Nanobody design against a HicA family toxin

The target was a bacterial type II toxin-antitoxin system HicA family toxin.

Target sequence: MKRIDLLKAIEKMGCVLIRHGGRHDWYQNPKTKVSQPVPRHREIKEPLARHIIKLLGNPDDDESTSKPR

Starting nanobody, numbered sequentially rather than by an antibody scheme: QVQLVESGGGLVQPGGSLRLSCAASGFTSDNYIVNWYRQVPGQGLEWVTSIDDDGYSHYADSVKGRFTVSRDNPKSTVSLQMNSLKPEDTGVYYCMAIDYDYDGEDHWGQGTQVTVSS

Backbone model:
């Protein structure tokens, strides 16, 4: 997945850039307050992109986090 | 195979402290991100904190100022120091790691129980 497409997806969910960190840009969903770093690479590995979208997603919209049990 | 093992949970009185550890093995580099989640019985997972490979961290508002996450890359461990514990901090604490260099997959520990009660 291209980084720009990942950013578009999380921005559609309402996530905003909160900090330009070390190797990553930090995004937060203001509804959940969850923050996750997003890599600066132009191409994001599909499993990573999928996890970032799930972690930053709204709980009501999908199963945003895989539960251990 | 990547494995995460949490430890350090237990029973503690309100106002007390605990230090959780997340021992990571099987990663090919230090370029992995660690999240801490907690789960109160009957509720979903709540994000607690994240720490990146450079040690930069963010906290949920409910724990900010009381919890400190740190990492020791030579030992492949991430620690969560929990101070001024409250009954509402009770739950099962999970570490989860994402390898940004290898597979980009999430890896979960089995969880460690933290109980804050008189």
């Amino acid at each position: 997945m291209k980084r720009i497409d990942l950013l578009k997806a999380i921005e559609k969910m309402g996530c905003v850039l909160i900090r330009h960190g070390g190797r990553h840009d930090w995004y937060q969903n203001p509804k959940t307050k969850v923050s996750q770093p997003v890599p600066r690479h132009r191409e994001i590995k599909e499993p990573l992109a999928r996890h970032i979208i799930k972690l930053l997603g709204n709980p009501d919209d999908d199963e945003s986090t895989s539960k251990p049990r | 195979q990547v494995q995460l093992v949490e430890s350090g949970g237990g029973l503690v009185q309100p106002g007390g402290s605990l230090r959780l550890s997340c021992a990571a093995s099987g990663f090919t580099s230090d370029n992995y991100i660690v999240n801490w989640y907690r789960q109160v019985p009957g509720q979903g997972l709540e994000w607690v904190t994240s720490i990146d490979d450079d040690g930069y961290s963010h906290y949920a508002d409910s724990v900010k100022g009381r919890f400190t996450v740190s990492r020791d890359n030579p030992k492949s461990t991430v620690s969560l120091q929990m101070n001024s514990l409250k009954p509402e901090d009770t739950g099962v604490y999970y570490c989860m790691a994402i390898d940004y260099d290898y597979d980009g997959e999430d890896h979960w520990g089995q969880g460690t129980q933290v109980t804050v009660s008189s």

All binding outcomes here are predictions drawn from computed models of the complex, and neither they nor the structures were measured.

Round 1. The first replacements were p.Tyr56Ser in CDR2 and p.Asp106Arg in CDR3. The starting nanobody had no reliable docking position, so the old residues had no assignable contacts. With the pair, predicted binding improved. Ser56 hydrogen-bonded to target Trp26, while Arg106 lay against target His51 and hydrogen-bonded to it, despite the like charge of target Lys54 nearby. Either new contact could have helped settle the binder, and their effects were not separated. This variant became the template.

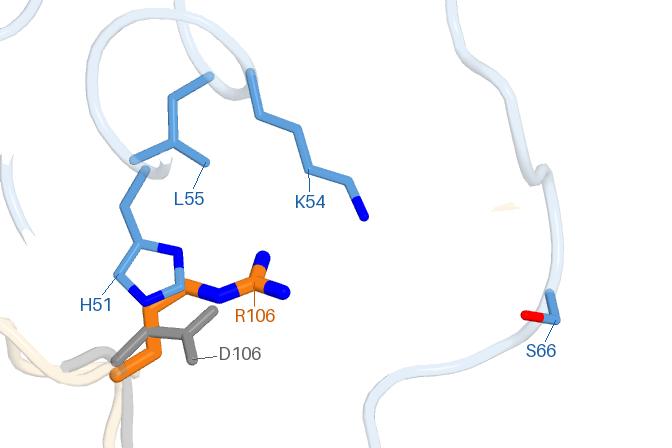
Binder p.Asp106Arg, with the old side chain in gray, the new one in orange, and target His51, Lys54, Leu55 and Ser66 in blue. These views use one predicted model apiece and draw its polar contacts as dashes; only those that persist from model to model count as bonds in the text.

Round 2. The replacement p.His58Ala shortened a CDR2 residue that had rested against target Ile18, Trp26 and Ser35. The modelled complex bound more tightly than that of the template. Ala58 touched only Trp26. Binder Tyr37 and Trp47 reached target Leu55, while hydrogen-bond and salt-bridge contacts with target Ser35 and Lys33 were lost. A small side chain may have let the binder sit more comfortably against this strand surface. Ala58 was carried forward.

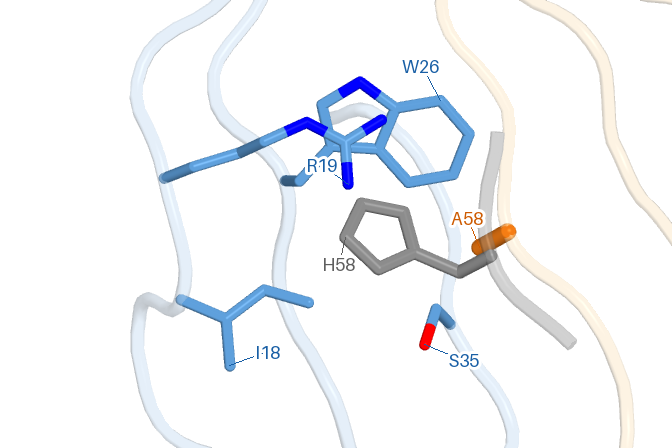
Binder p.His58Ala with target Ile18, Arg19, Trp26 and Ser35.

Round 3. In CDR3, p.Ile98Glu put a carboxylate where isoleucine had contacted Leu48 and His51 of the target helix. It was expected to weaken binding greatly. The model no longer placed the binder with any certainty. Burying a charge against a largely nonpolar patch costs its hydration, which probably accounted for the loss. The template was unchanged.

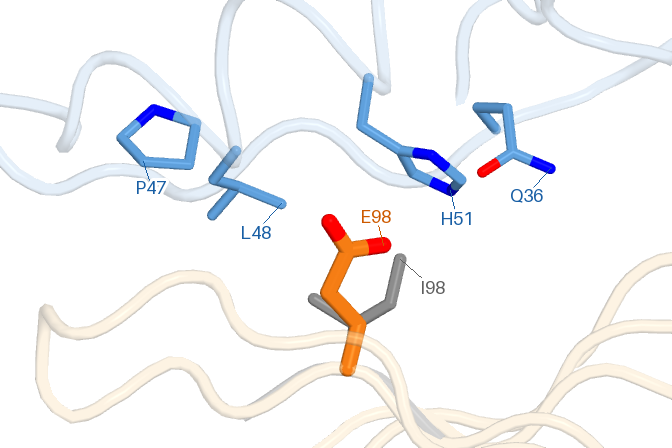
Binder p.Ile98Glu with target Gln36, Pro47, Leu48 and His51.

Round 4. The replacement p.Asp53Ile changed a CDR2 residue that had formed a salt bridge with target Arg23. With isoleucine there, computed binding weakened. Ile53 still leaned on Arg23 but could not pair with its charge, and binder Asn31 and Asp52 lost contact with target Arg23 and Trp26, respectively. Nonpolar contact appeared to be a poor substitute for the ion pair, and Asp53 stayed.

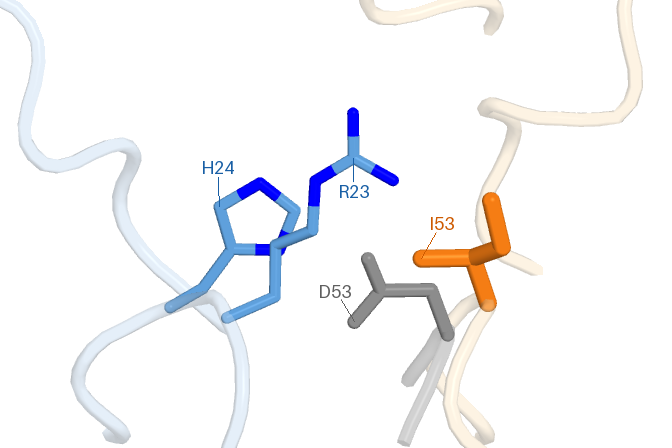
Binder p.Asp53Ile with target Arg23 and His24.

Round 5. Two CDR3 replacements came together, p.Asp103Glu and p.Glu105Tyr. Asp103 had only grazed target Lys45 and Pro47, and Glu105 had grazed Pro47. The variant was predicted to bind less tightly than the template. The new residues remained peripheral, Glu103 near target Pro47 and Leu48 and Tyr105 near His51. Elsewhere, binder Asp101 gained a backbone hydrogen bond to target Lys45, while Tyr37 and Trp47 left target Leu55. These mixed changes offered no clear explanation, and neither replacement was kept.

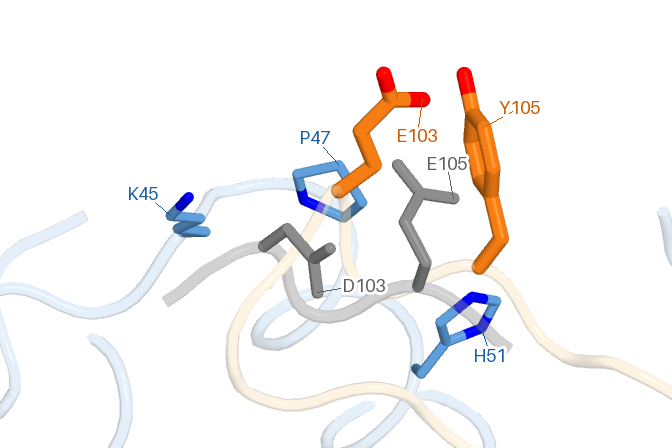
Binder p.Asp103Glu and p.Glu105Tyr with target Lys45, Pro47 and His51.

Round 6. This round combined p.Asp30Ser in CDR1 with p.Tyr100Arg in CDR3. Asp30 had made only glancing contact with target Arg23. Tyr100 had nestled among target His24, Pro37, Pro39 and Leu48 and hydrogen-bonded to the Pro37 backbone. The pair was expected to weaken binding sharply. No dependable arrangement of the complex remained. Exchanging a well-enclosed ring for a flexible cation was the likelier cause, although this round did not isolate it. Both replacements were dropped.

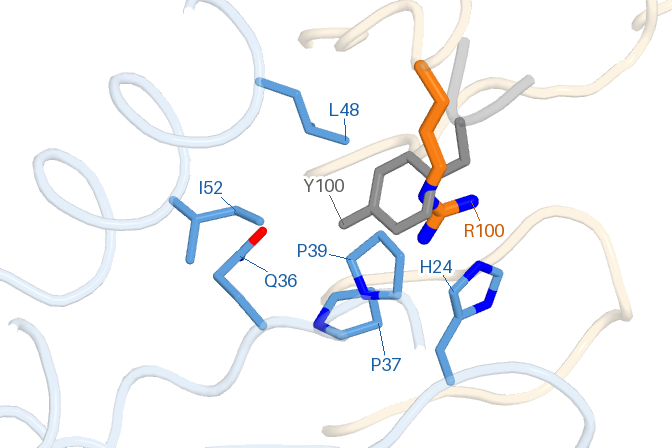
Binder p.Tyr100Arg with target His24, Gln36, Pro37, Pro39, Leu48 and Ile52.

Round 7. The replacements p.Asp52Asn and p.Ser57Thr both lay in CDR2. Asp52 had hydrogen-bonded to target His24 and touched His24, Trp26 and Pro37, while Ser57 had made a backbone hydrogen bond to target Arg19. With both changes, predicted binding fell steeply. The binder's position became uncertain. Although the changes looked conservative, asparagine removed a charge and altered the hydrogen-bonding pattern, and threonine added a branch close to the backbone. Either might have disturbed the loop, and the template stood.

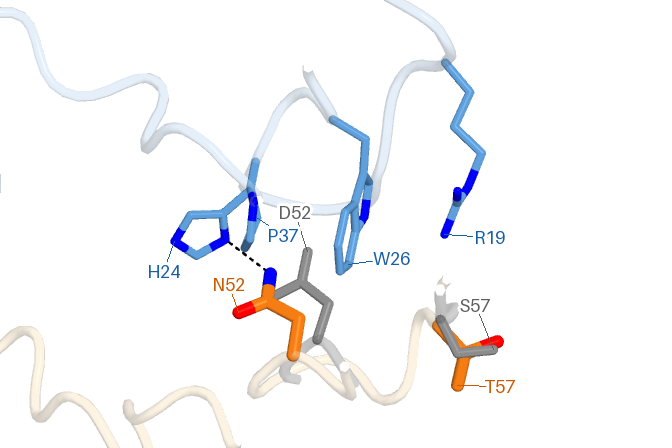
Binder p.Asp52Asn and p.Ser57Thr with target Arg19, His24, Trp26 and Pro37.

Round 8. The replacement p.Ala58Gln lengthened the CDR2 side chain that had touched only target Trp26. The resulting complex was modelled as binding less tightly than the template's. Gln58 reached target Ile18, Trp26 and Ser35, just as the original histidine had. Both larger residues touched more of the target yet fared worse than alanine, suggesting that this site had little room to spare. Ala58 remained.

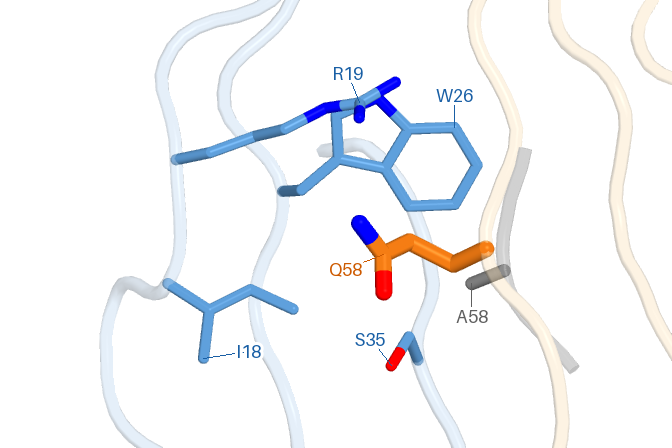
Binder p.Ala58Gln with target Ile18, Arg19, Trp26 and Ser35.

Round 9. In CDR3, p.Tyr100Phe was paired with p.Tyr102Asn. Tyr100 had occupied the pocket around target Pro37 and bonded to its backbone, whereas Tyr102 had merely brushed target Lys45. The pair was expected to weaken binding. Phe100 kept target His24, Pro37 and Leu48 but lost Pro39 and the hydrogen bond. Asn102 gained a backbone hydrogen bond to Lys45, and binder Tyr37 and Trp47 lost target Leu55. The missing hydroxyl at position 100 plausibly contributed, though it was not tested alone. Neither change was adopted.

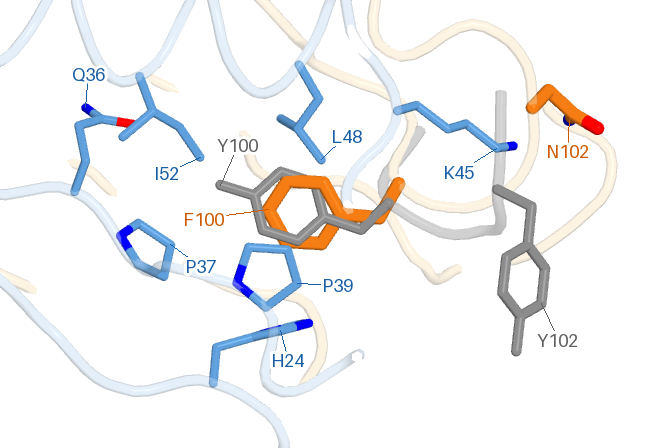
Binder p.Tyr100Phe and p.Tyr102Asn with target His24, Gln36, Pro37, Pro39, Lys45, Leu48 and Ile52.

Round 10. The replacement p.Asp54Tyr introduced a ring in CDR2 where aspartate had hydrogen-bonded to the backbone of target Gly22. With it, computed binding weakened greatly. The model could not settle on a binding position. A short carboxylate probably fitted this glycine-containing target loop in a way that a bulky aromatic could not. Asp54 was retained.

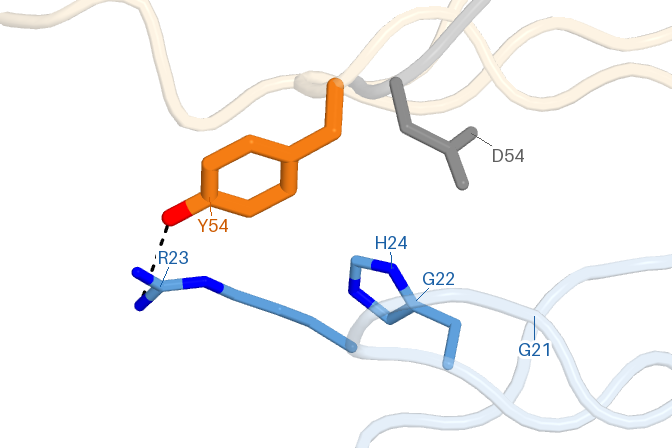
Binder p.Asp54Tyr with target Gly21, Gly22, Arg23 and His24.

Round 11. The replacement p.Tyr100Lys was made alone, at the CDR3 residue enclosed by target His24, Pro37, Pro39 and Leu48. The variant was predicted to bind far less tightly than the template. As with arginine in round 6, no trustworthy docking emerged. Only the phenylalanine variant had kept the complex defined, so the pocket appeared to need an aromatic ring and to accept a cation poorly. Tyr100 stayed.

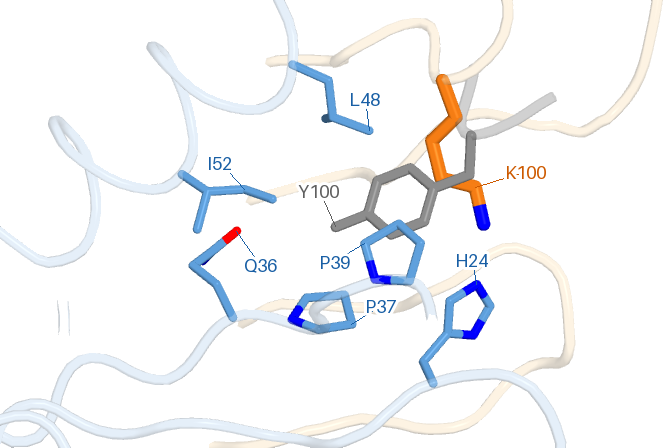
Binder p.Tyr100Lys with target His24, Gln36, Pro37, Pro39, Leu48 and Ile52.

Round 12. In CDR2, p.Ser57Gln changed the residue that had made a backbone hydrogen bond to target Arg19. It was expected to leave binding about as it was. Gln57 preserved that bond, consistent with a contact that depended little on the side chain. This tolerance pointed toward p.Asp52Asn as the problem in round 7, although branched threonine might behave differently from glutamine. The template kept Ser57.

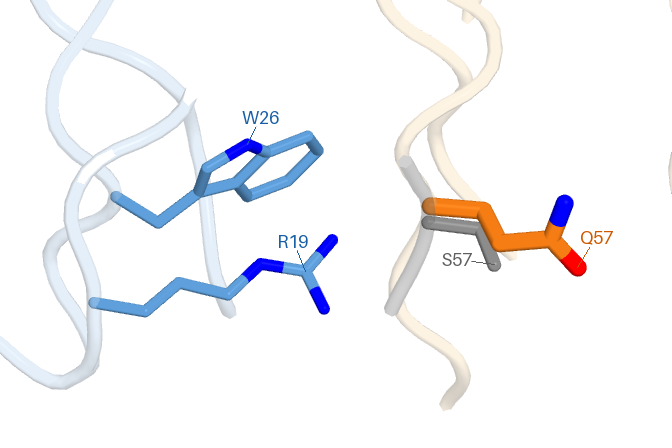
Binder p.Ser57Gln with target Arg19 and Trp26.

Round 13. The replacement p.Gly104Tyr added a side chain in CDR3 where glycine had only skirted target Lys45, Pro47 and Leu48. With it, predicted binding improved greatly. Tyr104 lay against Lys45 and Leu48 and made a backbone hydrogen bond to target His51. Binder Ser50 regained its hydrogen bond to the target Ser35 backbone and Asp61 its salt bridge with target Lys33, while Tyr37 and Trp47 left target Leu55. The ring probably covered unused nonpolar surface, and losing glycine may also have stiffened the loop. This variant became the template.

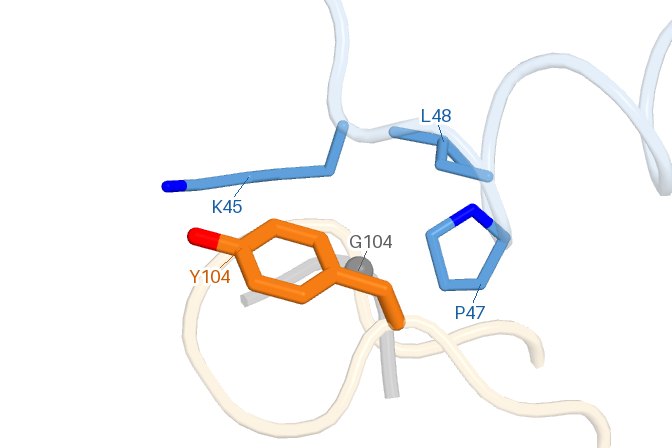
Binder p.Gly104Tyr with target Lys45, Pro47 and Leu48.

Round 14. This round joined p.Asp54Glu in CDR2 with p.Arg106Met in CDR3. Asp54 had bonded to the target Gly22 backbone, and Arg106 had both touched and hydrogen-bonded to target His51. The computed complex bound less tightly than that of the template. Glu54 bonded to the target Arg23 backbone instead, and binder Asn31 lost target Arg23 and His24. Met106 still touched His51 but gave up the hydrogen bond. Either the longer acid or the lost polar contact could have been responsible, and both replacements were discarded.

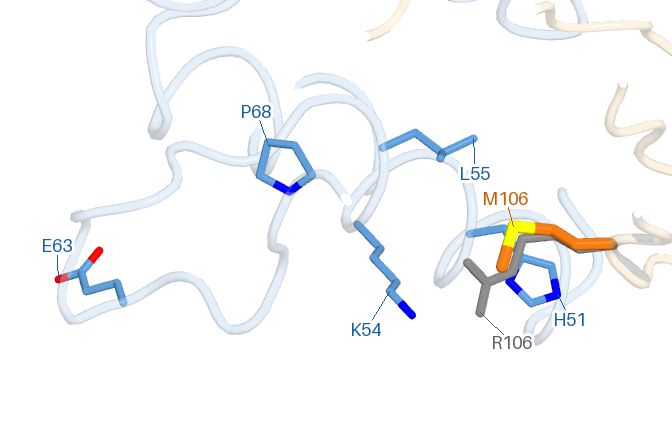
Binder p.Arg106Met with target His51, Lys54, Leu55, Glu63 and Pro68.

Round 15. The replacement p.Ile98Leu moved the branch of a CDR3 side chain that, in this template, had rested on target Leu55. It was expected to leave binding essentially unchanged. Leu98 contacted target Leu48 and His51 instead, and binder Asn31 lost its hydrogen bond to target His24. Given the glutamate result, nonpolar character seemed to matter more here than exact shape. The template was not updated.

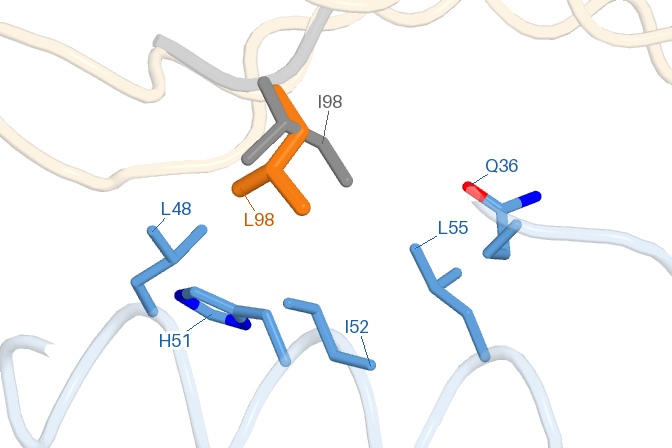
Binder p.Ile98Leu with target Gln36, Leu48, His51, Ile52 and Leu55.

Round 16. Here p.Ile33Val in CDR1 accompanied p.Ile98Leu in CDR3. The old isoleucines had touched target Pro37 and Leu55, respectively. With the pair, modelled binding improved. Val33 kept Pro37, and Leu98 again met target Leu48 and His51. Binder Tyr100 gained packing against Pro37, Ser56 against target Trp26 and Tyr94 against target Lys67. Because leucine alone had been neutral, the gain pointed to valine, at least alongside Leu98. Its smaller size may have allowed a closer fit around Pro37. Both replacements entered the template.

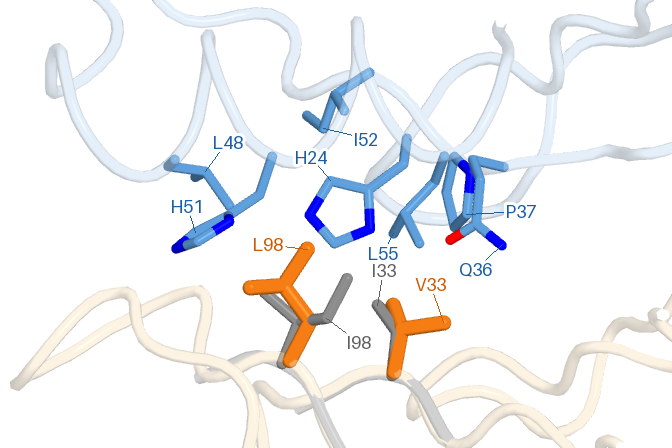
Binder p.Ile98Leu and p.Ile33Val with target His24, Gln36, Pro37, Leu48, His51, Ile52 and Leu55.

Round 17. In CDR1, p.Asn31Ile changed a residue that had lain against target Arg23. The variant was predicted to bind much less tightly than the template. Ile31 found no lasting contact, and the binder shifted. Its Tyr32 moved onto target His24, Pro37 and Pro39, while the hydrogen bonds from Ser50 to target Ser35 and from Ser56 to target Trp26 disappeared. A branched hydrophobe probably suited this polar edge, or the shape of CDR1, poorly. Asn31 was kept.

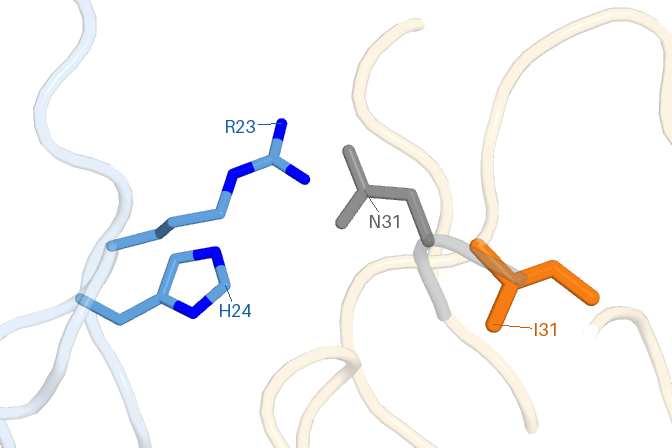
Binder p.Asn31Ile with target Arg23 and His24.

Round 18. The replacement p.Glu105Tyr was made alone, at a CDR3 residue that by then had formed a hydrogen bond to target His51. It was expected to weaken binding severely. Tyr105 made no persistent contact, and neighbouring Tyr104 lost its hold on target Lys45, Leu48 and His51. The ring had also found little to engage in round 5, and here it apparently displaced a productive stretch of loop. Glu105 remained.

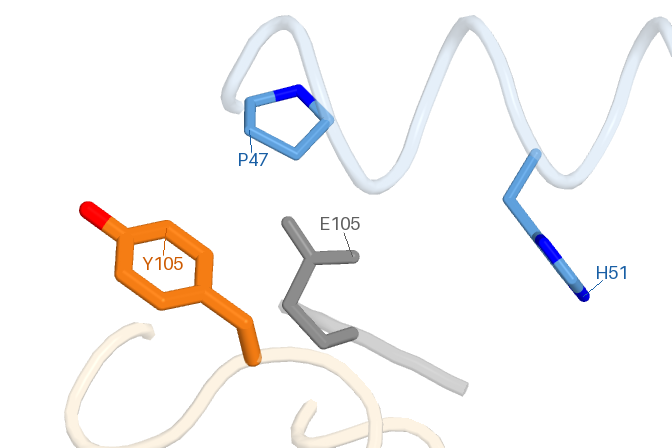
Binder p.Glu105Tyr with target Pro47 and His51.

The best design overall was the round 16 template, carrying p.Ile33Val, p.Tyr56Ser, p.His58Ala, p.Ile98Leu, p.Gly104Tyr and p.Asp106Arg. It had a confidently modelled interface and was predicted to bind far better than the starting nanobody.

Final sequence: QVQLVESGGGLVQPGGSLRLSCAASGFTSDNYVVNWYRQVPGQGLEWVTSIDDDGSSAYADSVKGRFTVSRDNPKSTVSLQMNSLKPEDTGVYYCMALDYDYDYERHWGQGTQVTVSS

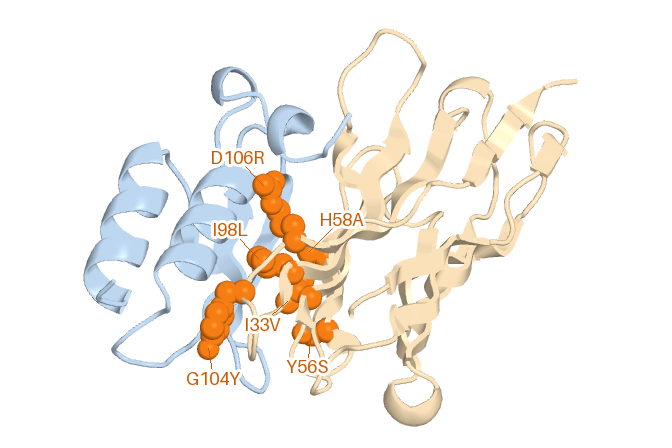
The whole final complex, with the target in pale blue, the binder in pale orange and side chains that differ from the start as orange spheres.

Against this target, the predictions favored a CDR3 with Tyr100 in the pocket around target Pro37, Tyr104 against target Lys45 and Leu48, and an aliphatic residue at 98. Binder Glu105 and Arg106 supplied hydrogen bonds to target His51. Along the target loop from Gly22 to His24, the models preferred short polar or acidic residues, namely binder Asn31, Asp52, Asp53 and Asp54, although the evidence for Asp52 came from a paired change. Small side chains suited binder positions 56 and 58 beside target Trp26, and 33 beside Pro37, while position 57 tolerated glutamine. Framework Trp47 and Asp61 met target Lys33, and Leu45, Tyr94 and Trp108 met target Lys67, but none was varied. The predictions argued against an acid at binder position 98, a cation at 100, larger side chains at 58, a hydrophobe at 31 or 53, and tyrosine at 54 or 105.